An arginine set among hydrophobic side chains is the most distinctive residue of this site on nitrogen regulatory protein P-II from Anaerococcus. The binder is a nanobody, and each chain is numbered sequentially, without an antibody numbering scheme. All structures and effects on binding are computed from a model's assessment of the interface, not measured.

Target: MKYLRIITPRSKGSKIMNQLKEKGAKSISCLLAEGSANAHILEVLEIDKEKKEIVSALVNDDLVNDLLDQIKDKFDKKNTSIMFTTPVDYKGEIDMEYEALYVIVNKENADKVIEISQKEGAKGATVVHGRGSGIQKKSVFLNMTIEPEKDIVIMLIKKEISEKVKSAIYDAMNLDENSKGILFSLPVTDVRGLVEQN

Starting nanobody: EVQVVESGGGLVQPGGSLRLSCAASGFSLRNISILIGWYRQAPGNQHERVAIIDAGGSAQYPDSVKGRFTISRDNAKNTGYLQMNSLKSEDTAVYYCATFQLLPNFELEGYWGQGTQVTVSS

Co-folded model of the target and the binder:
């Protein structure tokens, strides 16, 4: 099993969810998100952050490649979506080019996280707004629930710079204080739609 | 039943060492989307995170324990560890192992054990 995440322009989320359901994906969700390829450039050009949706699901390993190719062919002919998976189970050494970095911080700090990351070589970010007060269970240990005042910043980071990016965020956001947030990365496999940049 | 159980606490002199274990049952640490953290609480204080390790083996520590504590995980044995060296009296607390993961719907699901007492006293 793999966790699948598809970051796509708005209006495509429900179609992608239906395709995932038809192919037997589990735990399917679609949440609103905002994309930022470069927060400094967006401020200079006075352009609003791109409105996105993030579709997530649990998918069998054997189905992943065919499913991603079908979704790309049917719903992403303009290459406007990013798709990636994280393995659920250990398979020995994972040879990966990218990690998915997740940073959970107060909303007022999300743009600062993105700015710090870009200075260290990160290319873009997706922000998902917290929903903790609307989801009533699984009271998470020590008040670690993702609350409405928190944002989740998601970045696909090359493994070679991952520790540099993590350290920069950790120090700048004082993440050794529990109430300030949490930072972690997960391995990434089965990637589609990343733009190679020179 | 899903649970984590801490062990390895005890009484130790200042400058001493202890190794805490976190045995997981009812789920597999081979699931590399599961994170392991260690937390502590002294009487009258709030919980403090003292270590966290992600799936890639990247660990983070607050300044109060950096260089003295080391978190690790053995996914095949379904066990996390906290090696505590150069212990000080201010390290006296109940230590909790926590496991958690980010679900597809972006909820952070997690579980913690009942804790193990660490006492650093001359």
């Amino acid at each position: 099993m793999k966790y699948l995440r598809i970051i796509t322009p708005r209006s495509k989320g429900s179609k992608i969810m239906n395709q995932l359901k038809e192919k037997g994906a589990k735990s399917i969700s679609c949440l609103l998100a905002e994309g930022s390829a470069n927060a400094h450039i967006l401020e200079v050009l006075e352009i609003d952050k791109e409105k996105k949706e993030i579709v997530s699901a649990l998918v069998n390993d054997d189905l992943v490649n065919d499913l991603l190719d079908q979704i790309k062919d049917k719903f992403d002919k303009k290459n406007t979506s990013i798709m990636f998976t994280t393995p659920v189970d250990y398979k020995g050494e994972i040879d990966m080019e990218y990690e998915a970095l997740y940073v959970i911080v107060n909303k007022e700090n999300a743009d600062k996280v993105i700015e710090i990351s870009q200075k260290e070589g990160a290319k873009g970010a997706t922000v998902v707004h917290g929903r903790g007060s609307g989801i009533q269970k699984k009271s998470v240990f020590l008040n670690m629930t993702i609350e409405p005042e928190k944002d989740i910043v998601i970045m696909l980071i090359k493994k070679e710079i991952s520790e540099k990016v993590k350290s920069a965020i950790y120090d700048a956001m004082n993440l050794d204080e529990n109430s300030k947030g949490i930072l972690f990365s997960l391995p990434v496999t089965d990637v589609r739609g990343l733009v190679e940049q020179n | 039943e899903v649970q984590v159980v801490e062990s390895g606490g005890g009484l130790v002199q200042p400058g001493g060492s202890l190794r805490l274990s976190c045995a997981a049952s009812g789920f597999s640490l081979r699931n590399i989307s599961i994170l392991i953290g260690w937390y502590r609480q002294a009487p009258g204080n709030q919980h403090e995170r003292v270590a966290i390790i992600d799936a890639g083996g990247s660990a983070q520590y607050p300044d109060s324990v950096k260089g003295r504590f080391t978190i690790s995980r053995d996914n095949a044995k379904n066990t996390g560890y906290l090696q505590m060296n150069s212990l000080k009296s201010e390290d006296t607390a109940v230590y909790y192992c926590a496991t958690f993961q980010l679900l597809p719907n972006f909820e952070l699901e997690g579980y913690w054990g009942q804790g193990t007492q660490v006492t650093v006293s001359s």

Each mutant is built on and compared with the current lead, initially the starting nanobody.

Problem: In the binder's CDR3, P104 rests against target Y3 and S56, with backbone hydrogen bonds to R5, S29 and S56. What does P104V do?

Solution: The mutant is predicted to bind more tightly and becomes the current lead. Of those bonds it keeps only the one to R5, but its packing extends to target S27 and A57. Branched valine probably covers this strand surface better.

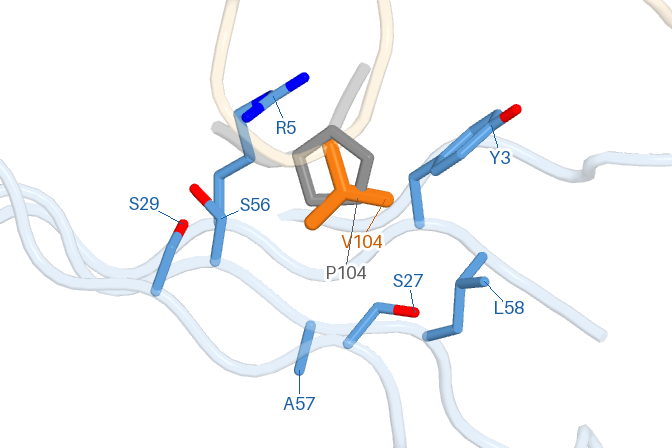
P104V near target Y3, S27, S56 and A57, with the old side chain gray, the new one orange and target residues blue. Each close-up shows one of several predicted models, with close polar atoms joined by dashes; some don't hold up in repeat predictions, and the text doesn't count them.

Problem: D54 in CDR2 forms a salt bridge with target K166 and hydrogen bonds with S185. How does D54H fare?

Solution: Predicted binding is about the same, so the lead stays. Histidine keeps the bond to the S185 backbone and lies against target K166, L183 and F184, which may offset the lost salt bridge.

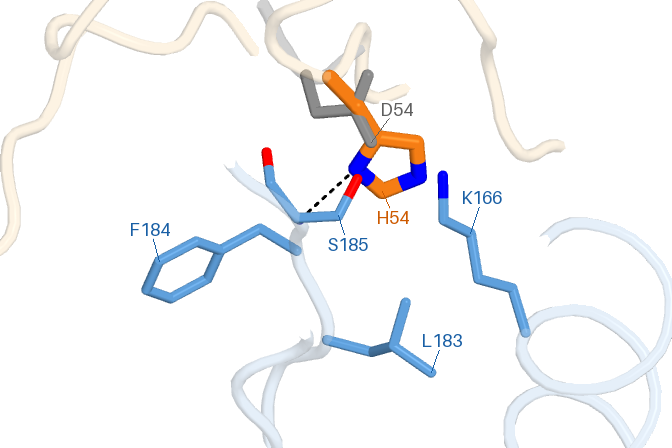
D54H beside target K166, F184 and S185.

Problem: R30 in CDR1 bonds backbone to backbone with target Y90, while L102 in CDR3 touches target Y102 and F184. What follows from R30Y+L102S?

Solution: The pair is predicted to bind more weakly and is dropped. Tyrosine keeps the backbone bond and reaches target K91, but serine loses target Y102. A small polar residue probably suits this aromatic patch poorly, though neither change is tested alone.

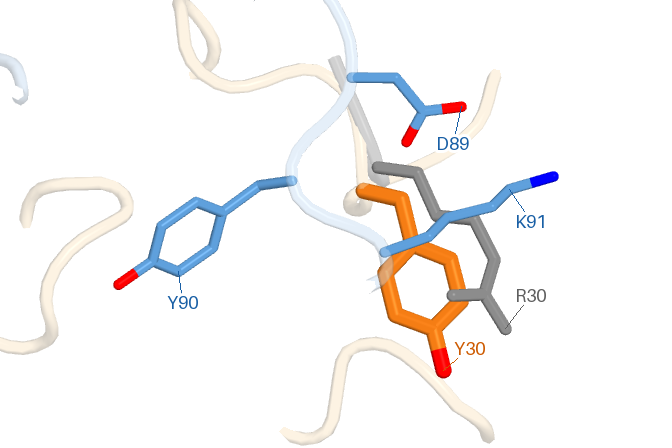
R30Y beside target D89, Y90 and K91.

Problem: I32 in CDR1 touches target V88, Y90 and P187. F106 in CDR3 occupies a pocket lined by target R5, L31, I54, I135, I152 and I154. What about I32P+F106Y?

Solution: Tighter binding is predicted, and both changes carry forward. Proline, lacking an amide hydrogen, gives up a backbone bond to V88 but adds contact with target P87. Tyrosine hydrogen-bonds to target Y102. Either a stiffer CDR1 or that new bond could be responsible.

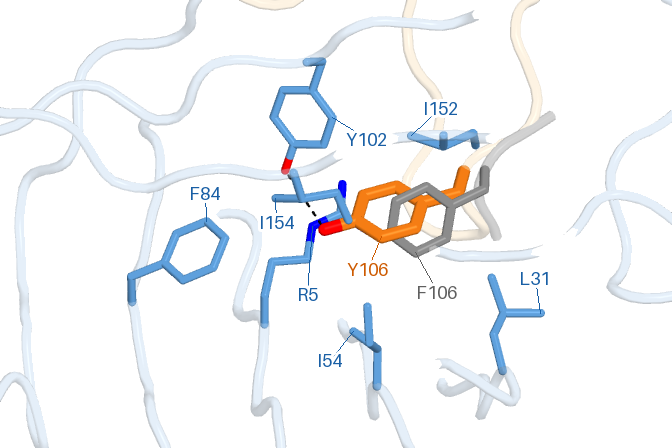
F106Y among target R5, L31, I54 and Y102.

Problem: In CDR3, F100 touches target F141, and Y106 bonds to target Y102 in the pocket. How does F100N+Y106H compare?

Solution: It is predicted to bind about as tightly, leaving the lead unchanged. Asparagine makes no lasting contact, while histidine loses target V128 and I154 but bonds to both R5 and Y102. Polar bonding may compensate for reduced packing.

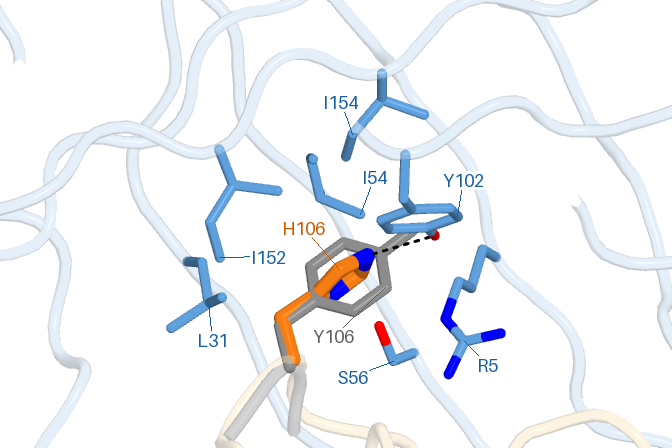
Y106H among target R5, I54 and Y102.

Problem: G56 in CDR2 has no stable contact with the target. What is the effect of G56L?

Solution: Modelled binding hardly moves, and glycine stays. Leucine reaches target Y90, M96, E99, S185 and P187, while a little packing is lost elsewhere. The contacts do not clearly explain why the added surface brings no gain.

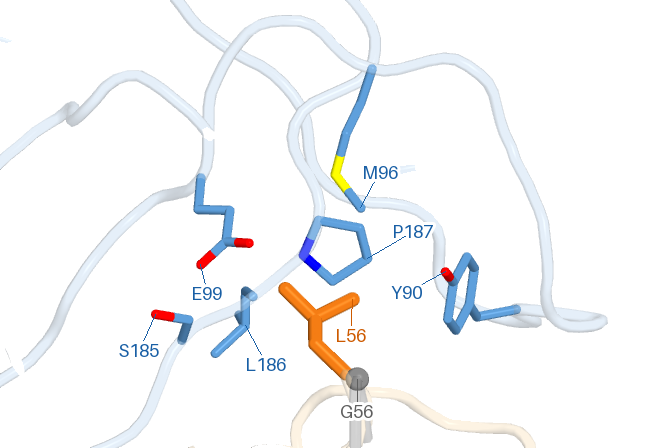
G56L near target Y90, M96, E99 and P187.

Problem: Y61 in CDR2 grazes target Y170 and D176, and binder L102 sits against target Y102 and F184. What happens with Y61K+L102V?

Solution: This mutant is predicted to bind much more weakly and is set aside. Lysine remains peripheral, valine loses target Y102, and binder L103 and V104 lose their backbone bonds to target R5. As with serine, a shorter residue at 102 may seat CDR3 poorly, although Y61K could contribute.

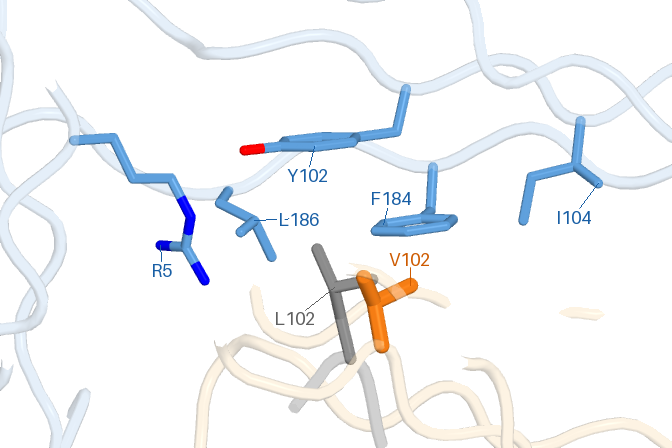
L102V near target R5, Y102 and F184.

Problem: Binder D54 engages target K166, F184 and S185, while the hydroxyl-bearing Y106 bonds to target Y102. What does D54T+Y106F do?

Solution: Much weaker binding is predicted, so neither change is kept. Threonine only brushes F184 and S185, and binder S58 loses its bond to target E163. Phenylalanine lacks the hydrogen bond but still fills the pocket, which suggests, without proving, that much of the cost lies in CDR2.

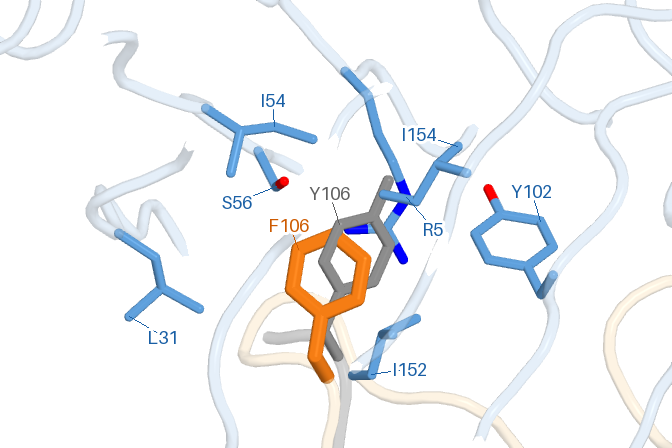
Y106F among target R5, L31, Y102 and I154.

Problem: In CDR1, R30 touches target D89, bonds to Y90 and lies near the like-charged K91, while binder L35 meets target F184. How does R30D+L35Y fare?

Solution: It is predicted to bind far more weakly and is discarded. The model cannot place this binder reliably, so contacts offer no explanation. Aspartate might repel target D89, or tyrosine might crowd F184.

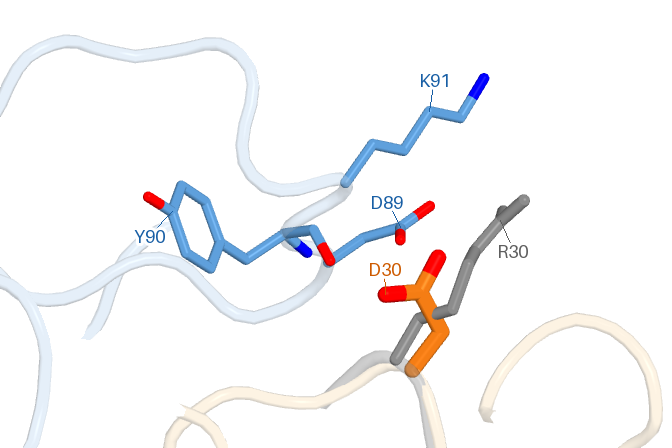
R30D, overlaid on the current lead's pose, near target D89, Y90 and K91.

Problem: I52 in CDR2 skims target I182, and binder Y106 fills the pocket beside target Y102. What comes of I52L+Y106L?

Solution: The mutant is predicted to bind more tightly and takes over as the current lead. L52 makes only faint contact, and L106 nestles against target R5, L31, I54 and I154. Hydrogen bonds appear from binder Q60, Y61 and N105 to target L183, Y170 and R131, respectively. Both loops may settle better, but neither change can take sole credit.

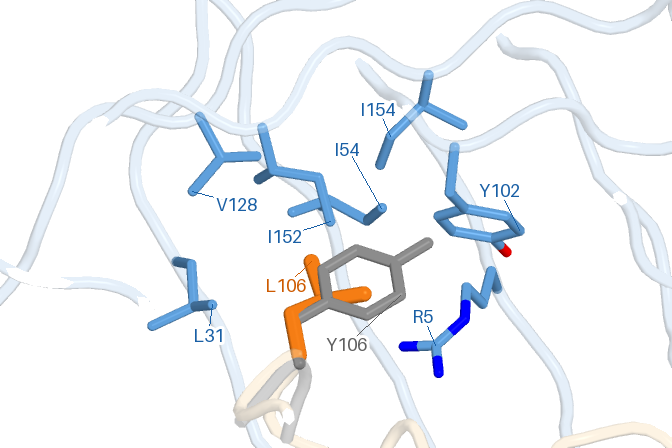
Y106L among target R5, L31, I54 and I154.

Problem: In CDR3, the N105 backbone bonds to target R131, and neighboring L106 sits in the pocket. What about N105E+L106Y?

Solution: Predicted binding weakens, and the lead stands. Tyrosine bonds to target R5 and Y102, yet glutamate loses the R131 bond and binder E107 stops resting against that arginine. These losses may outweigh the fuller pocket.

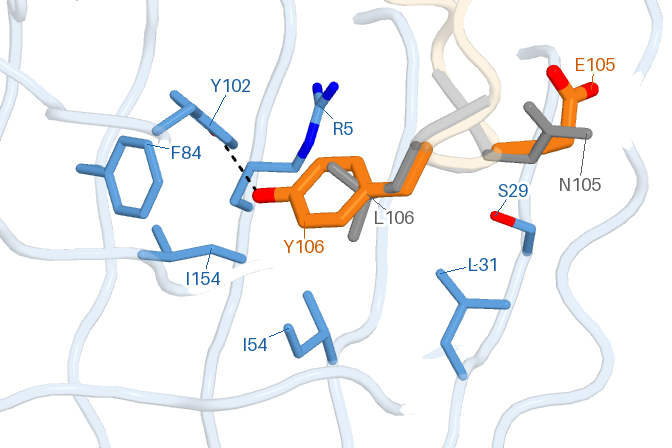
N105E+L106Y near target R5, S29, L31 and Y102.

Problem: Binder L52 lies at the fringe of target I182 and L183. What does L52V do?

Solution: The prediction is essentially unchanged, and leucine remains. Valine sits closer against I182, but the bonds from binder Q60 to target L183 and from N105 to target R131 disappear, perhaps an even trade.

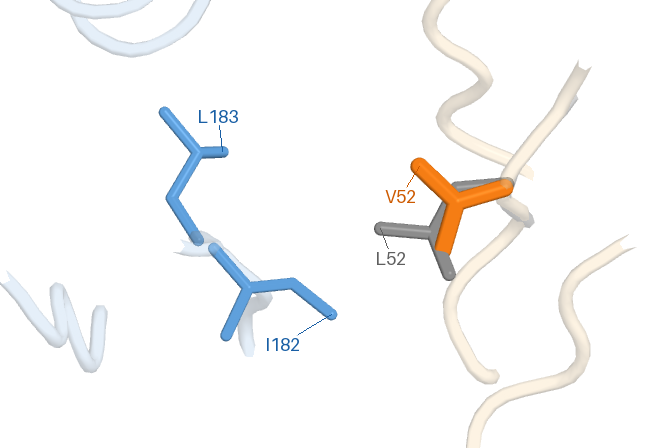
L52V beside target I182 and L183.

Problem: In CDR3, E107 forms a salt bridge with target R131, and L108 touches target I104, I182 and F184. How does E107D+L108I compare?

Solution: Similar binding is expected, so the lead is retained. Aspartate preserves the salt bridge, while isoleucine keeps only target I104. The charge pair may matter more than the exact packing here.

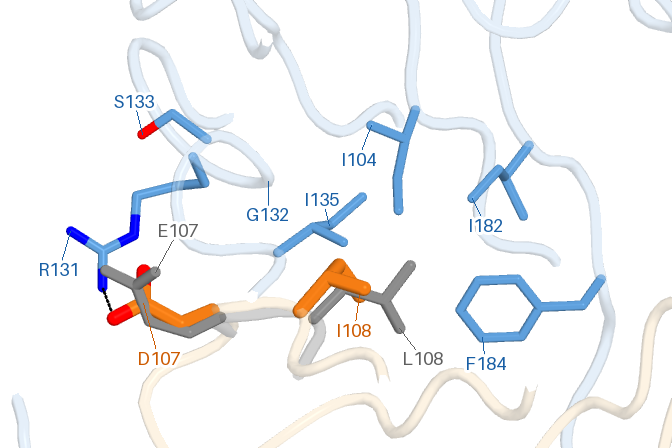
E107D+L108I near target I104, R131, I182 and F184.

Problem: Binder D54 pairs with target K166 and bonds to S185, while binder E107 pairs with target R131. What follows from D54K+E107D?

Solution: The mutant is predicted to bind much more weakly and is not kept. The pose shifts, lysine retains only target F184, and binder S58 loses target E163. Since D107 holds its salt bridge and was tolerated before, repulsion between the new lysine and K166 is the likelier cause.

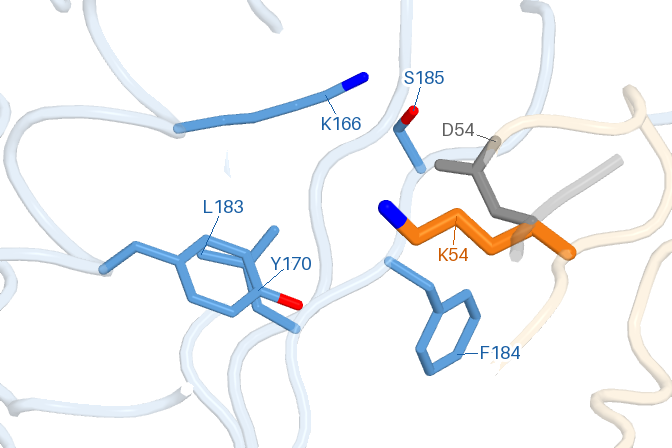
D54K near target K166, F184 and S185.

Problem: S33 in CDR1 lightly touches target Y3 and L186, and binder N105 bonds to target R131. What happens with S33E+N105S?

Solution: Weaker binding is predicted, and both changes are dropped. Glutamate lies against Y3 and L186 and gains a salt bridge to target R5, but binder positions 105 and 107 both lose hold of R131. That loss may exceed the gain.

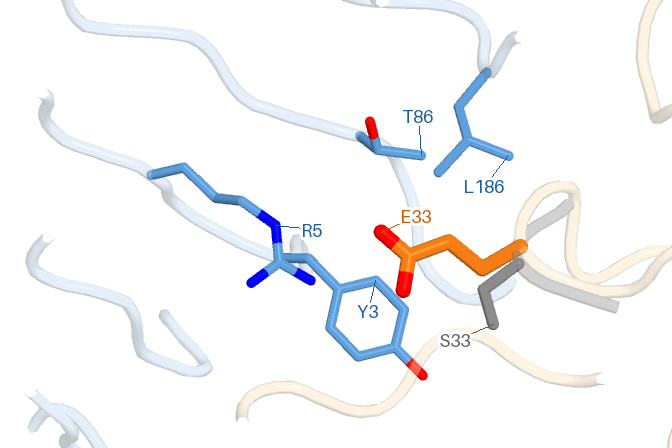
S33E near target Y3, R5 and L186.

Problem: Binder V104 fits against target Y3, S27, S56 and A57. What is the effect of V104W?

Solution: It is predicted to bind more weakly, so valine stays. Tryptophan keeps the backbone bonds but trades packing with S56 and A57 for target I28 and S29. Binder N105 and E107 lose contacts with target R131, suggesting that the bulky ring displaces the loop.

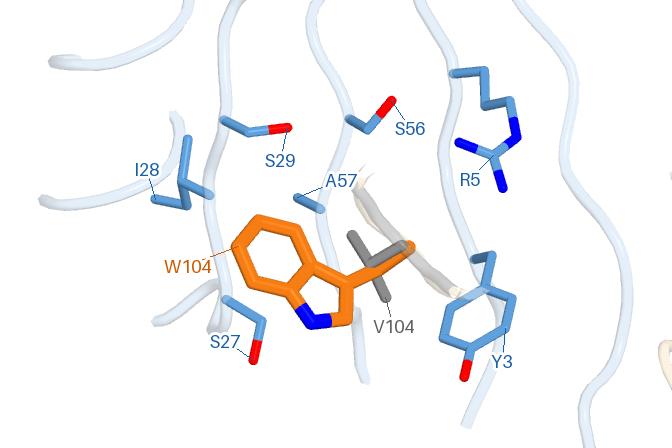
V104W near target Y3, S27, I28 and S29.

The best design carries I32P+I52L+P104V+F106L and is predicted to bind far more tightly than the start, with a confidently modelled interface.

Final nanobody: EVQVVESGGGLVQPGGSLRLSCAASGFSLRNPSILIGWYRQAPGNQHERVALIDAGGSAQYPDSVKGRFTISRDNAKNTGYLQMNSLKSEDTAVYYCATFQLLVNLELEGYWGQGTQVTVSS

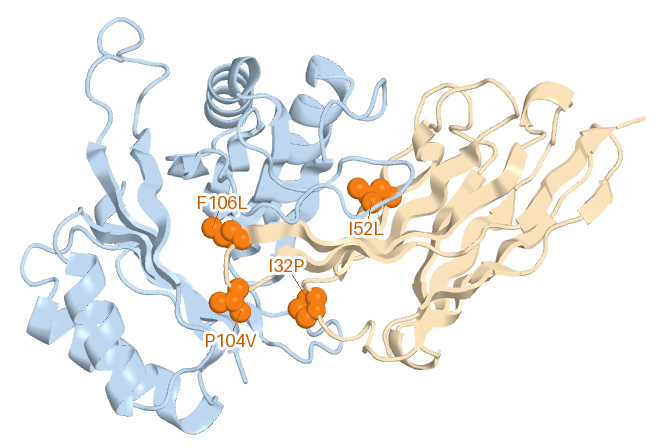
The whole final complex, with the target pale blue, the binder pale orange and side chains that differ from the start as orange spheres.

The predictions favor a CDR3 with moderately sized hydrophobic side chains: leucine at 102 against target Y102 and F184, valine at 104 against target Y3 and A57, and leucine at 106, although that pocket also accepts rings. The loop's backbone bonds to target R5, and an acidic residue at 107 pairs with target R131. In CDR2, they favor aspartate or histidine at 54, both of which bond to the target's S185 backbone, while 52 accepts leucine or valine. In CDR1, proline at 32 fits against target P87 and Y90.

They disfavor tryptophan at 104 and, on the evidence of paired changes, shorter residues at 102, threonine or lysine at 54, R30D+L35Y, and combinations that loosen the hold of both 105 and 107 on target R131. Extra contact alone, as with leucine at 56, need not improve predicted binding.